A tyrosine on one helix of the target, a nucleotide modification associated domain-containing protein, lay beneath a cluster of nonpolar side chains from a 71-residue minibinder. All structures and outcomes here were computed, with each mutation judged from a predicted interface and never measured.

Target sequence: MKESIKVLQECAELQARKSEDYQNEGSNVLQAMHYRRGVDRLHDIIQGKCYRAQSLLESGSDPNHESLEDTYKDIINYCSFVVSYMRGKMEGQRPDRDMFNKPKVKVDAPTSSE

Starting binder: SKEELYEAIIAFDKRDLRKVQKYLEEVKNDPEGFDSEEEWKLAIKALKDEIQYIKDSLEEYKRLLEEVRNQ

Co-folded model of the target and the binder:
């Protein structure tokens, strides 16, 4: 198996551990509710981690690259959250609090199937 | 340069801190946006942890910027 695929599997395990740390299915609020601004907030997080990675690369002060590796794994996982949010399928995502996927001014006018 | 990079990171961290602090206040005032009080409290704790992380980052890059300017 390619090493890059092994890394993706490690990233998936990191997500599973964080979910357990916040108590089971009831803790999905931290993924979706943190990110009510959706992709904009997630992008800011990713950009901050890119700055950290660039600082580590330019400093040369991380001789075993553990901080750099952790930073890139975080970037991978936050990118997966961006795609999940764009699909409307991030766990705990609430349409009534989602400012990214459903602009308020575009209401399906009629309405009435229910 | 390292100086330009550290200045950019400090500027980014200051803006990020303001945004997350504002968002924390919005979350504190919207418990009804959560499925339970427990989930609301977990969100508040996580945002406080993010704020502390940004503060620590800001202190580190201010120190690194001083070092570069003094060399």

That tyrosine was target Tyr51, covered by Leu5, Ala8, Ile9 and Phe12 of the binder's first helix. Farther along, acidic binder residues met target Arg41, Arg37, Arg36 and Arg97. Below, residues belong to the binder unless assigned to the target. Each trial was made on the best design so far, called the reference, and compared with it.

In trial 1, Gly33Arg ranked far lower. This loop glycine had formed a backbone hydrogen bond with target Arg94, and the variant had no reliable binding pose. A positive side chain may have been repelled by the target's nearby arginines.

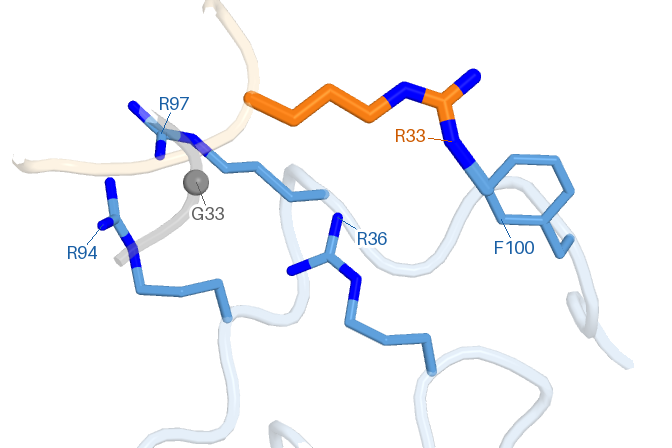
Gly33Arg near target Arg36, Arg94 and Arg97, with the old residue in gray, the new one in orange and the target in blue. The close-ups each come from a single predicted structure, whose polar contacts are dashed; the description keeps to bonds found in a majority of the models.

Trial 2 combined Lys2His, Asp30Tyr, Leu42Lys and Tyr53Asp, and ranked lower. His2 hydrogen-bonded to the backbone of target Glu58, Lys42 paired with target Glu25, and Asp53 made no lasting contact. However, Tyr30 gave up the aspartate's salt bridges to target Arg36 and Arg97, and Glu26 lost target Arg37. Those losses plausibly outweighed the gains.

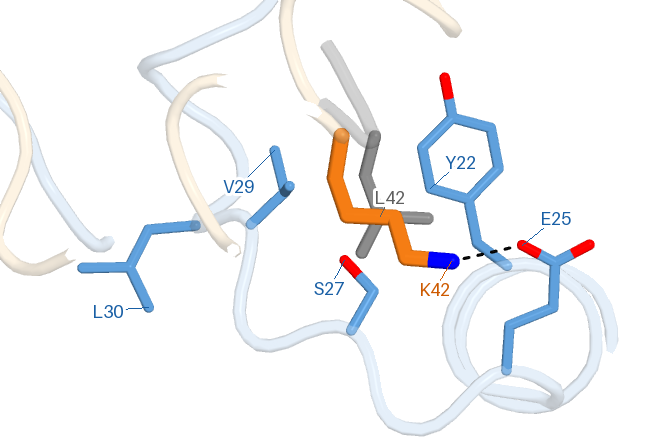
Leu42Lys with target Tyr22, Glu25, Ser27, Val29 and Leu30.

Leu5Ile, in trial 3, ranked far lower. The leucine had rested against target Tyr51, Gln54, Ser55 and Glu58, whereas the variant could not be placed with confidence. Isoleucine is the same size but branches closer to the backbone, so this patch probably depended on shape as well as hydrophobicity.

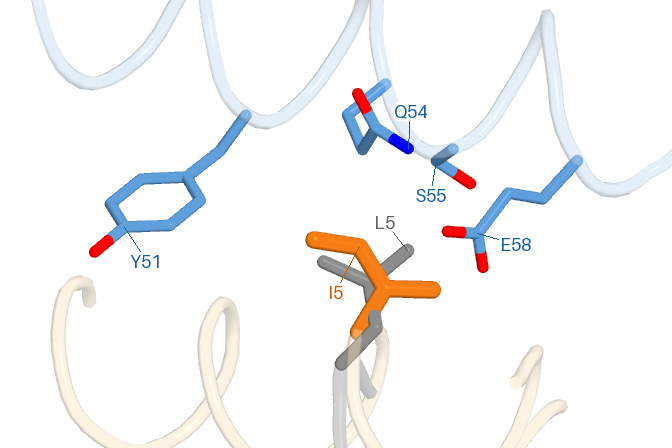
Leu5Ile with target Tyr51, Gln54, Ser55 and Glu58.

Trial 4 made Lys2Leu, Phe12Arg, Tyr23Phe and Asp30Asn together, and the design ranked far lower, with no dependable pose. It replaced the ring lying on target Gln47, Gly48 and Tyr51 with a charged chain. It also removed the hydroxyl of Tyr23, which had bonded to the backbone of target Met33, and neutralized Asp30. Any of these could have contributed.

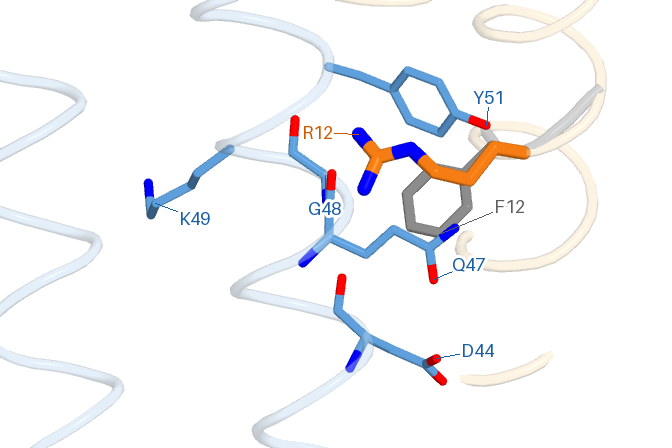
Phe12Arg, laid onto the earlier design's pose, with target Asp44, Gln47, Gly48, Lys49 and Tyr51.

With Glu39Gln, trial 5 ranked higher and became the reference. On the second helix, the glutamate had packed against target Val29, which the glutamine only grazed, while Glu32 gained a backbone hydrogen bond with target Arg94. Removing a charge beside a nonpolar residue may have helped, but the contacts gave no clear explanation.

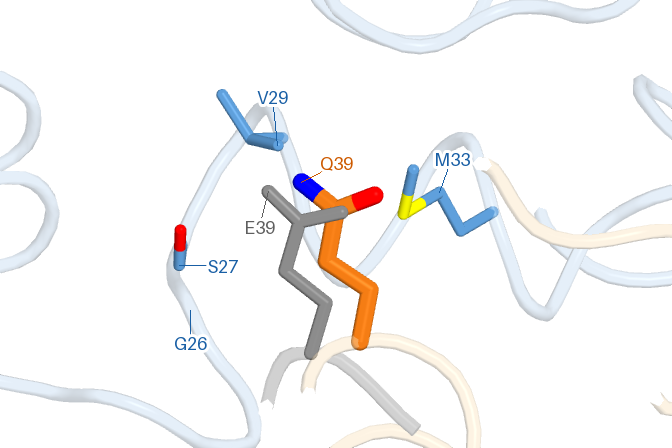
Glu39Gln with target Gly26, Ser27, Val29 and Met33.

Trial 6, Glu26Leu, ranked far lower. The glutamate, late in the first helix, had formed a salt bridge with target Arg37. Leucine could offer that arginine no countercharge, a likely reason the pose became uncertain.

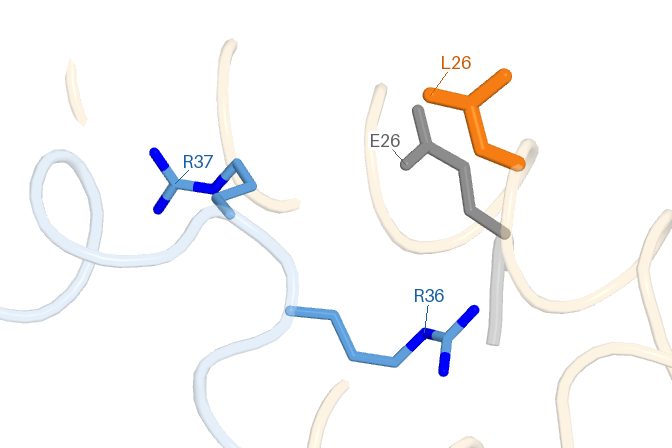
Glu26Leu with target Arg36 and Arg37.

Arg63Val left the ranking about level in trial 7. Neither side chain at this second-helix position held a contact with the target, and the mutation was not kept.

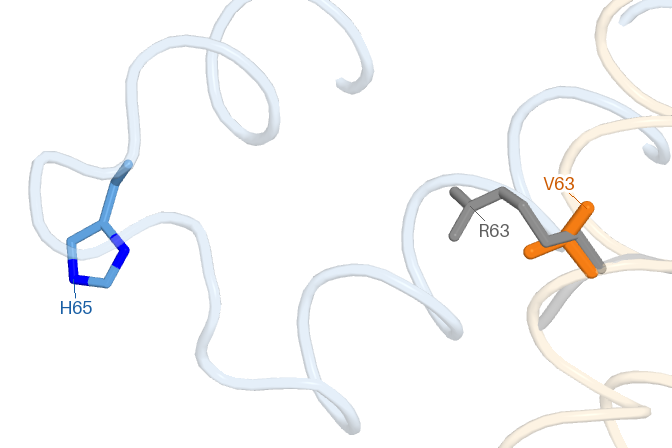
Arg63Val with target His65.

Trial 8 brought together Lys2Asn, Lys45Tyr, Leu47Tyr and Tyr61Glu, and ranked about the same. The pose shifted, and Tyr47 hydrogen-bonded to the backbone of target Met33, His34 and Arg36, where leucine had made no stable contact. Positions 2 and 45 contributed little contact before or after. Glu61 lost the tyrosine's packing and hydrogen bond with target Ser55, and Asp35 lost a salt bridge to target Arg94. Gains and losses may have cancelled, and the reference stood.

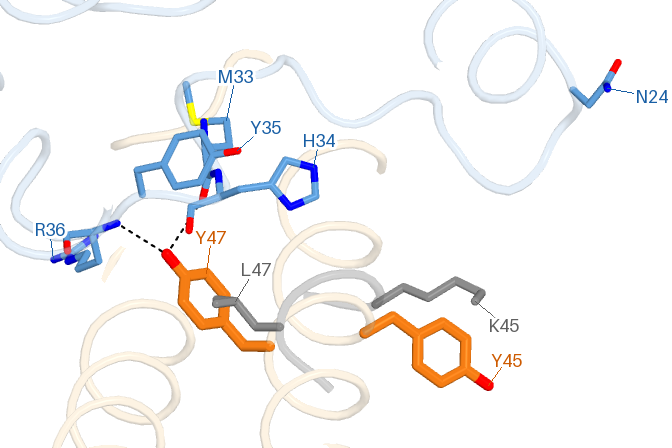
Leu47Tyr and Lys45Tyr with target Asn24, Met33, His34, Tyr35 and Arg36.

Tyr23Glu, Phe34Trp, Leu47Thr and Glu50Asp, in trial 9, also ranked level and were set aside. In a shifted pose, Glu23 traded the tyrosine's hydrogen bond to the backbone of target Arg36 for a salt bridge with target Arg37, which Glu26 released. One acid seemed to stand in for another. Trp34 lay against target Met33, Asp50 kept the bridge to target Arg41, and Thr47 found no partner.

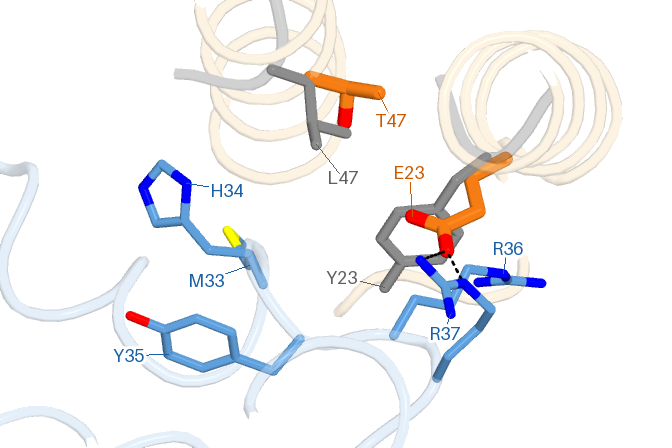
Tyr23Glu and Leu47Thr with target Met33, His34, Tyr35, Arg36 and Arg37.

In trial 10, Tyr23Arg ranked far lower. The tyrosine had bonded to the backbone of target Arg36, and the variant yielded no trustworthy pose. Since glutamate had been tolerated here, albeit alongside other mutations, the likelier problem was a positive charge among target Arg36, Arg37 and Arg41.

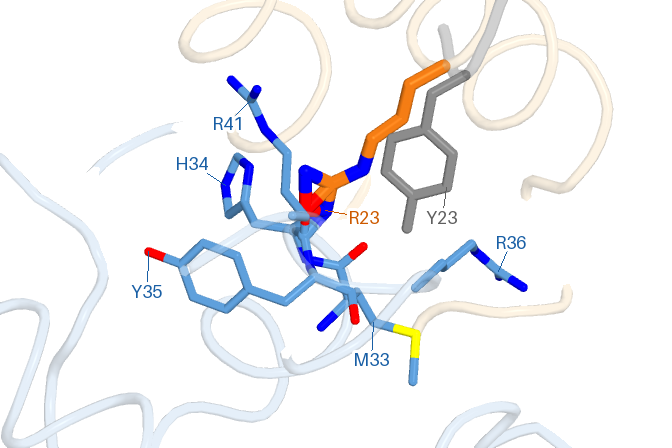
Tyr23Arg with target Met33, His34, Tyr35, Arg36 and Arg41.

Trial 11 tested Leu47Tyr alone, which ranked higher and became the reference. Unlike leucine, the tyrosine reached the target, packing on its His34 and Arg36 and hydrogen-bonding to the backbone of its Met33, His34 and Arg36. A long ring tipped with a hydroxyl apparently suited this exposed backbone. The pose shifted, bringing Tyr23 onto target Arg41 but costing Asp35 its salt bridge and Tyr61 its hydrogen bond. In trial 8, the accompanying mutations had presumably masked the benefit.

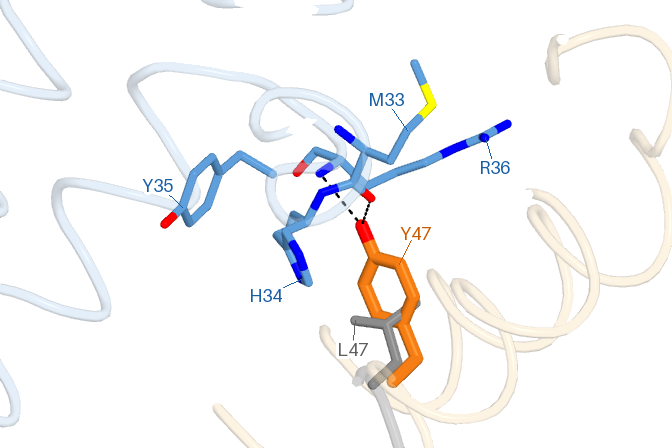
Leu47Tyr with target Met33, His34, Tyr35 and Arg36.

Trial 12 combined Leu5Phe, Asp30Val, Gly33Glu and Phe34Leu, and ranked far lower. Phe5 touched the same residues as leucine, but Ala8 came away from target Tyr51, perhaps displaced by the larger ring. Val30 lost the bridges to target Arg36 and Arg97, and Leu34 only brushed target Met33, where phenylalanine had packed. Glu33 did pair with target Arg36, but no mutation's share could be separated.

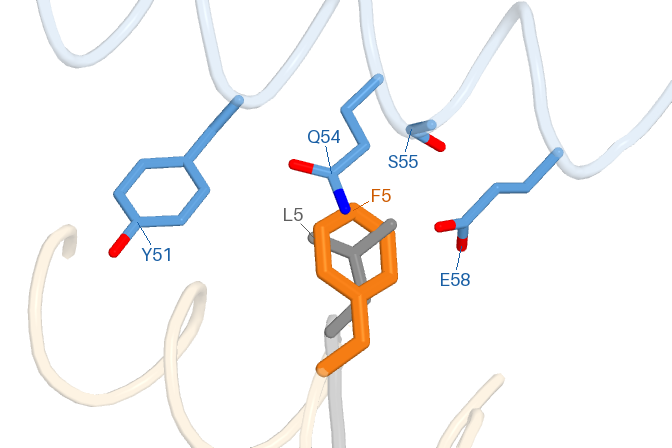
Leu5Phe with target Tyr51, Gln54, Ser55 and Glu58.

Gly33Gln made little difference to the ranking in trial 13 and was not kept. The glutamine leaned on target Arg97, while positions 32 and 33 lost their backbone bonds with target Arg94. The site evidently had room for a side chain, which pointed to charge as the trouble in trial 1.

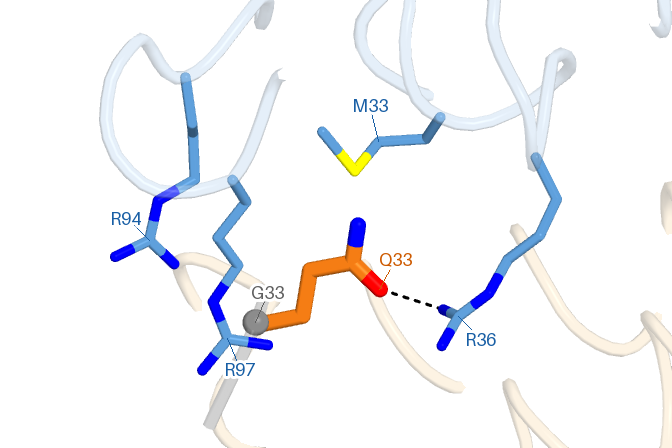
Gly33Gln with target Met33, Arg36, Arg94 and Arg97.

In trial 14, Ala46His ranked alongside the reference without replacing it. Alanine had scarcely reached target His34, whereas histidine packed against it and bonded to its backbone. Losses elsewhere, including the bridge from Asp30 to target Arg36, may have offset this.

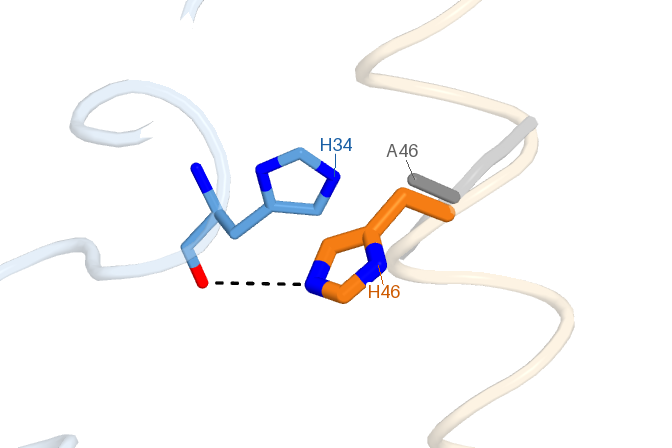
Ala46His with target His34.

Trial 15, Glu26Ile, ranked far lower. In this reference the glutamate bridged both target Arg36 and Arg37. Isoleucine held neither, and Tyr47 lost its bond to the backbone of target Arg36, suggesting that the acid also steadied neighbouring contacts.

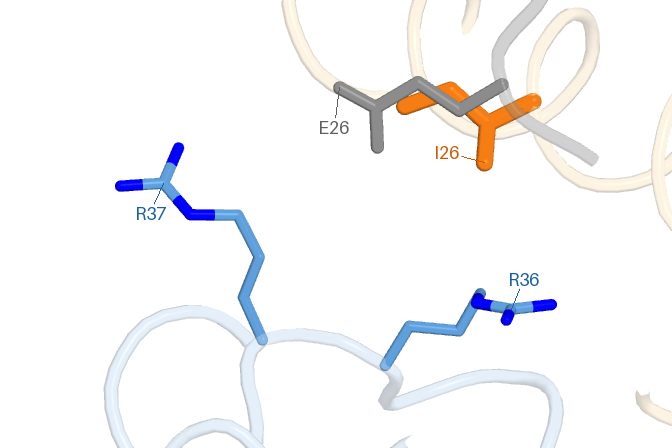
Glu26Ile with target Arg36 and Arg37.

The ranking hardly moved with Glu50Val in trial 16, so the reference stayed. Valine gave up the salt bridge to target Arg41 and only skimmed it. This bridge seemed dispensable, perhaps because Asp16 could pair with the same arginine.

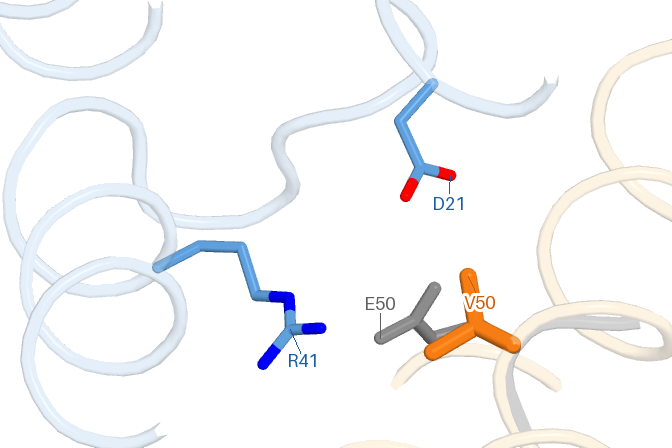
Glu50Val with target Asp21 and Arg41.

Glu26Val ranked far lower in trial 17. The bridges to target Arg36 and Arg37 vanished, Tyr23 left target Arg41, and Tyr47 stopped packing on target His34. Leucine, isoleucine and valine had now all fared alike, implicating the missing carboxylate more than any particular shape.

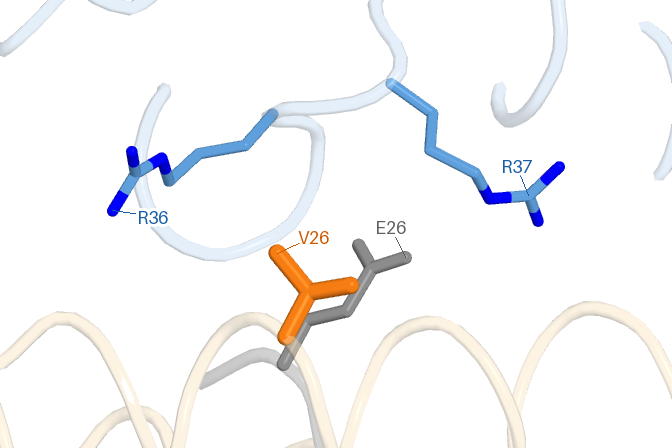
Glu26Val with target Arg36 and Arg37.

Trial 18 combined Val27Thr, Gly33Gln, Asp35Glu and Ala43Val, and ranked higher, becoming the reference. Threonine, similar in shape to valine, turned packing against target Arg36 into a hydrogen bond. Val43 reached target Met33, which alanine had not, and Gln39 settled against target Asn28 and Met33. Gln33 and Glu35 made only glancing contacts, while Asp30 lost target Arg97 and Tyr47 lost its bond to target Met33. Gly33Gln had been neutral alone, but the gain could not be assigned to any single mutation.

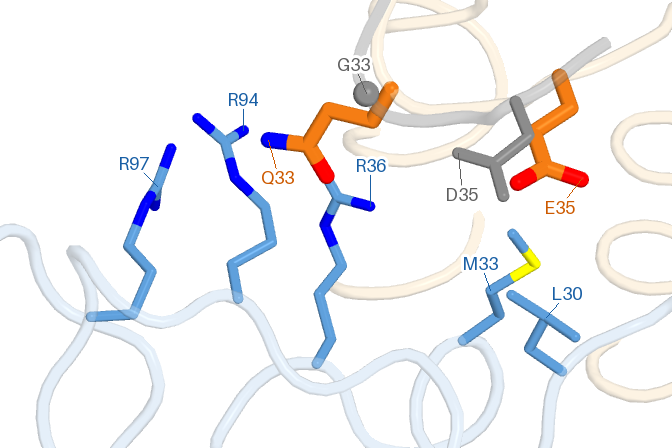
Gly33Gln and Asp35Glu with target Leu30, Met33, Arg36, Arg94 and Arg97.

This last design was the best overall. It carried Val27Thr, Gly33Gln, Asp35Glu, Glu39Gln, Ala43Val and Leu47Tyr, ranked far higher than the start, and had a confidently predicted interface.

Final binder: SKEELYEAIIAFDKRDLRKVQKYLEETKNDPEQFESEEQWKLVIKAYKDEIQYIKDSLEEYKRLLEEVRNQ

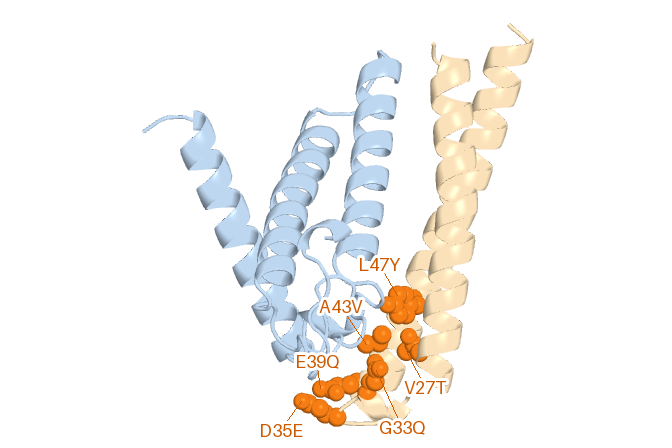
The final complex, with the target in pale blue, the binder in pale orange and side chains that differ from the start as orange spheres.

The predictions favored a closely fitted nonpolar surface over target Tyr51, with leucine at position 5 alongside Ala8, Ile9 and Phe12, though those neighbours were never tested singly. At target Arg36 and Arg37, they favored an acid, above all Glu26, with Asp30 nearby. They also favored tyrosine at 47 to meet the backbone around target His34, and neutral glutamine at 39 beside target Val29. Thr27 and Val43 fitted target Arg36 and Met33, with support only as part of a group, while positions 46, 50 and 63 tolerated change. The choices to avoid, by these predictions, were isoleucine at 5, a nonpolar residue at 26, and arginine at 23 or 33, facing a target surface already rich in positive charge.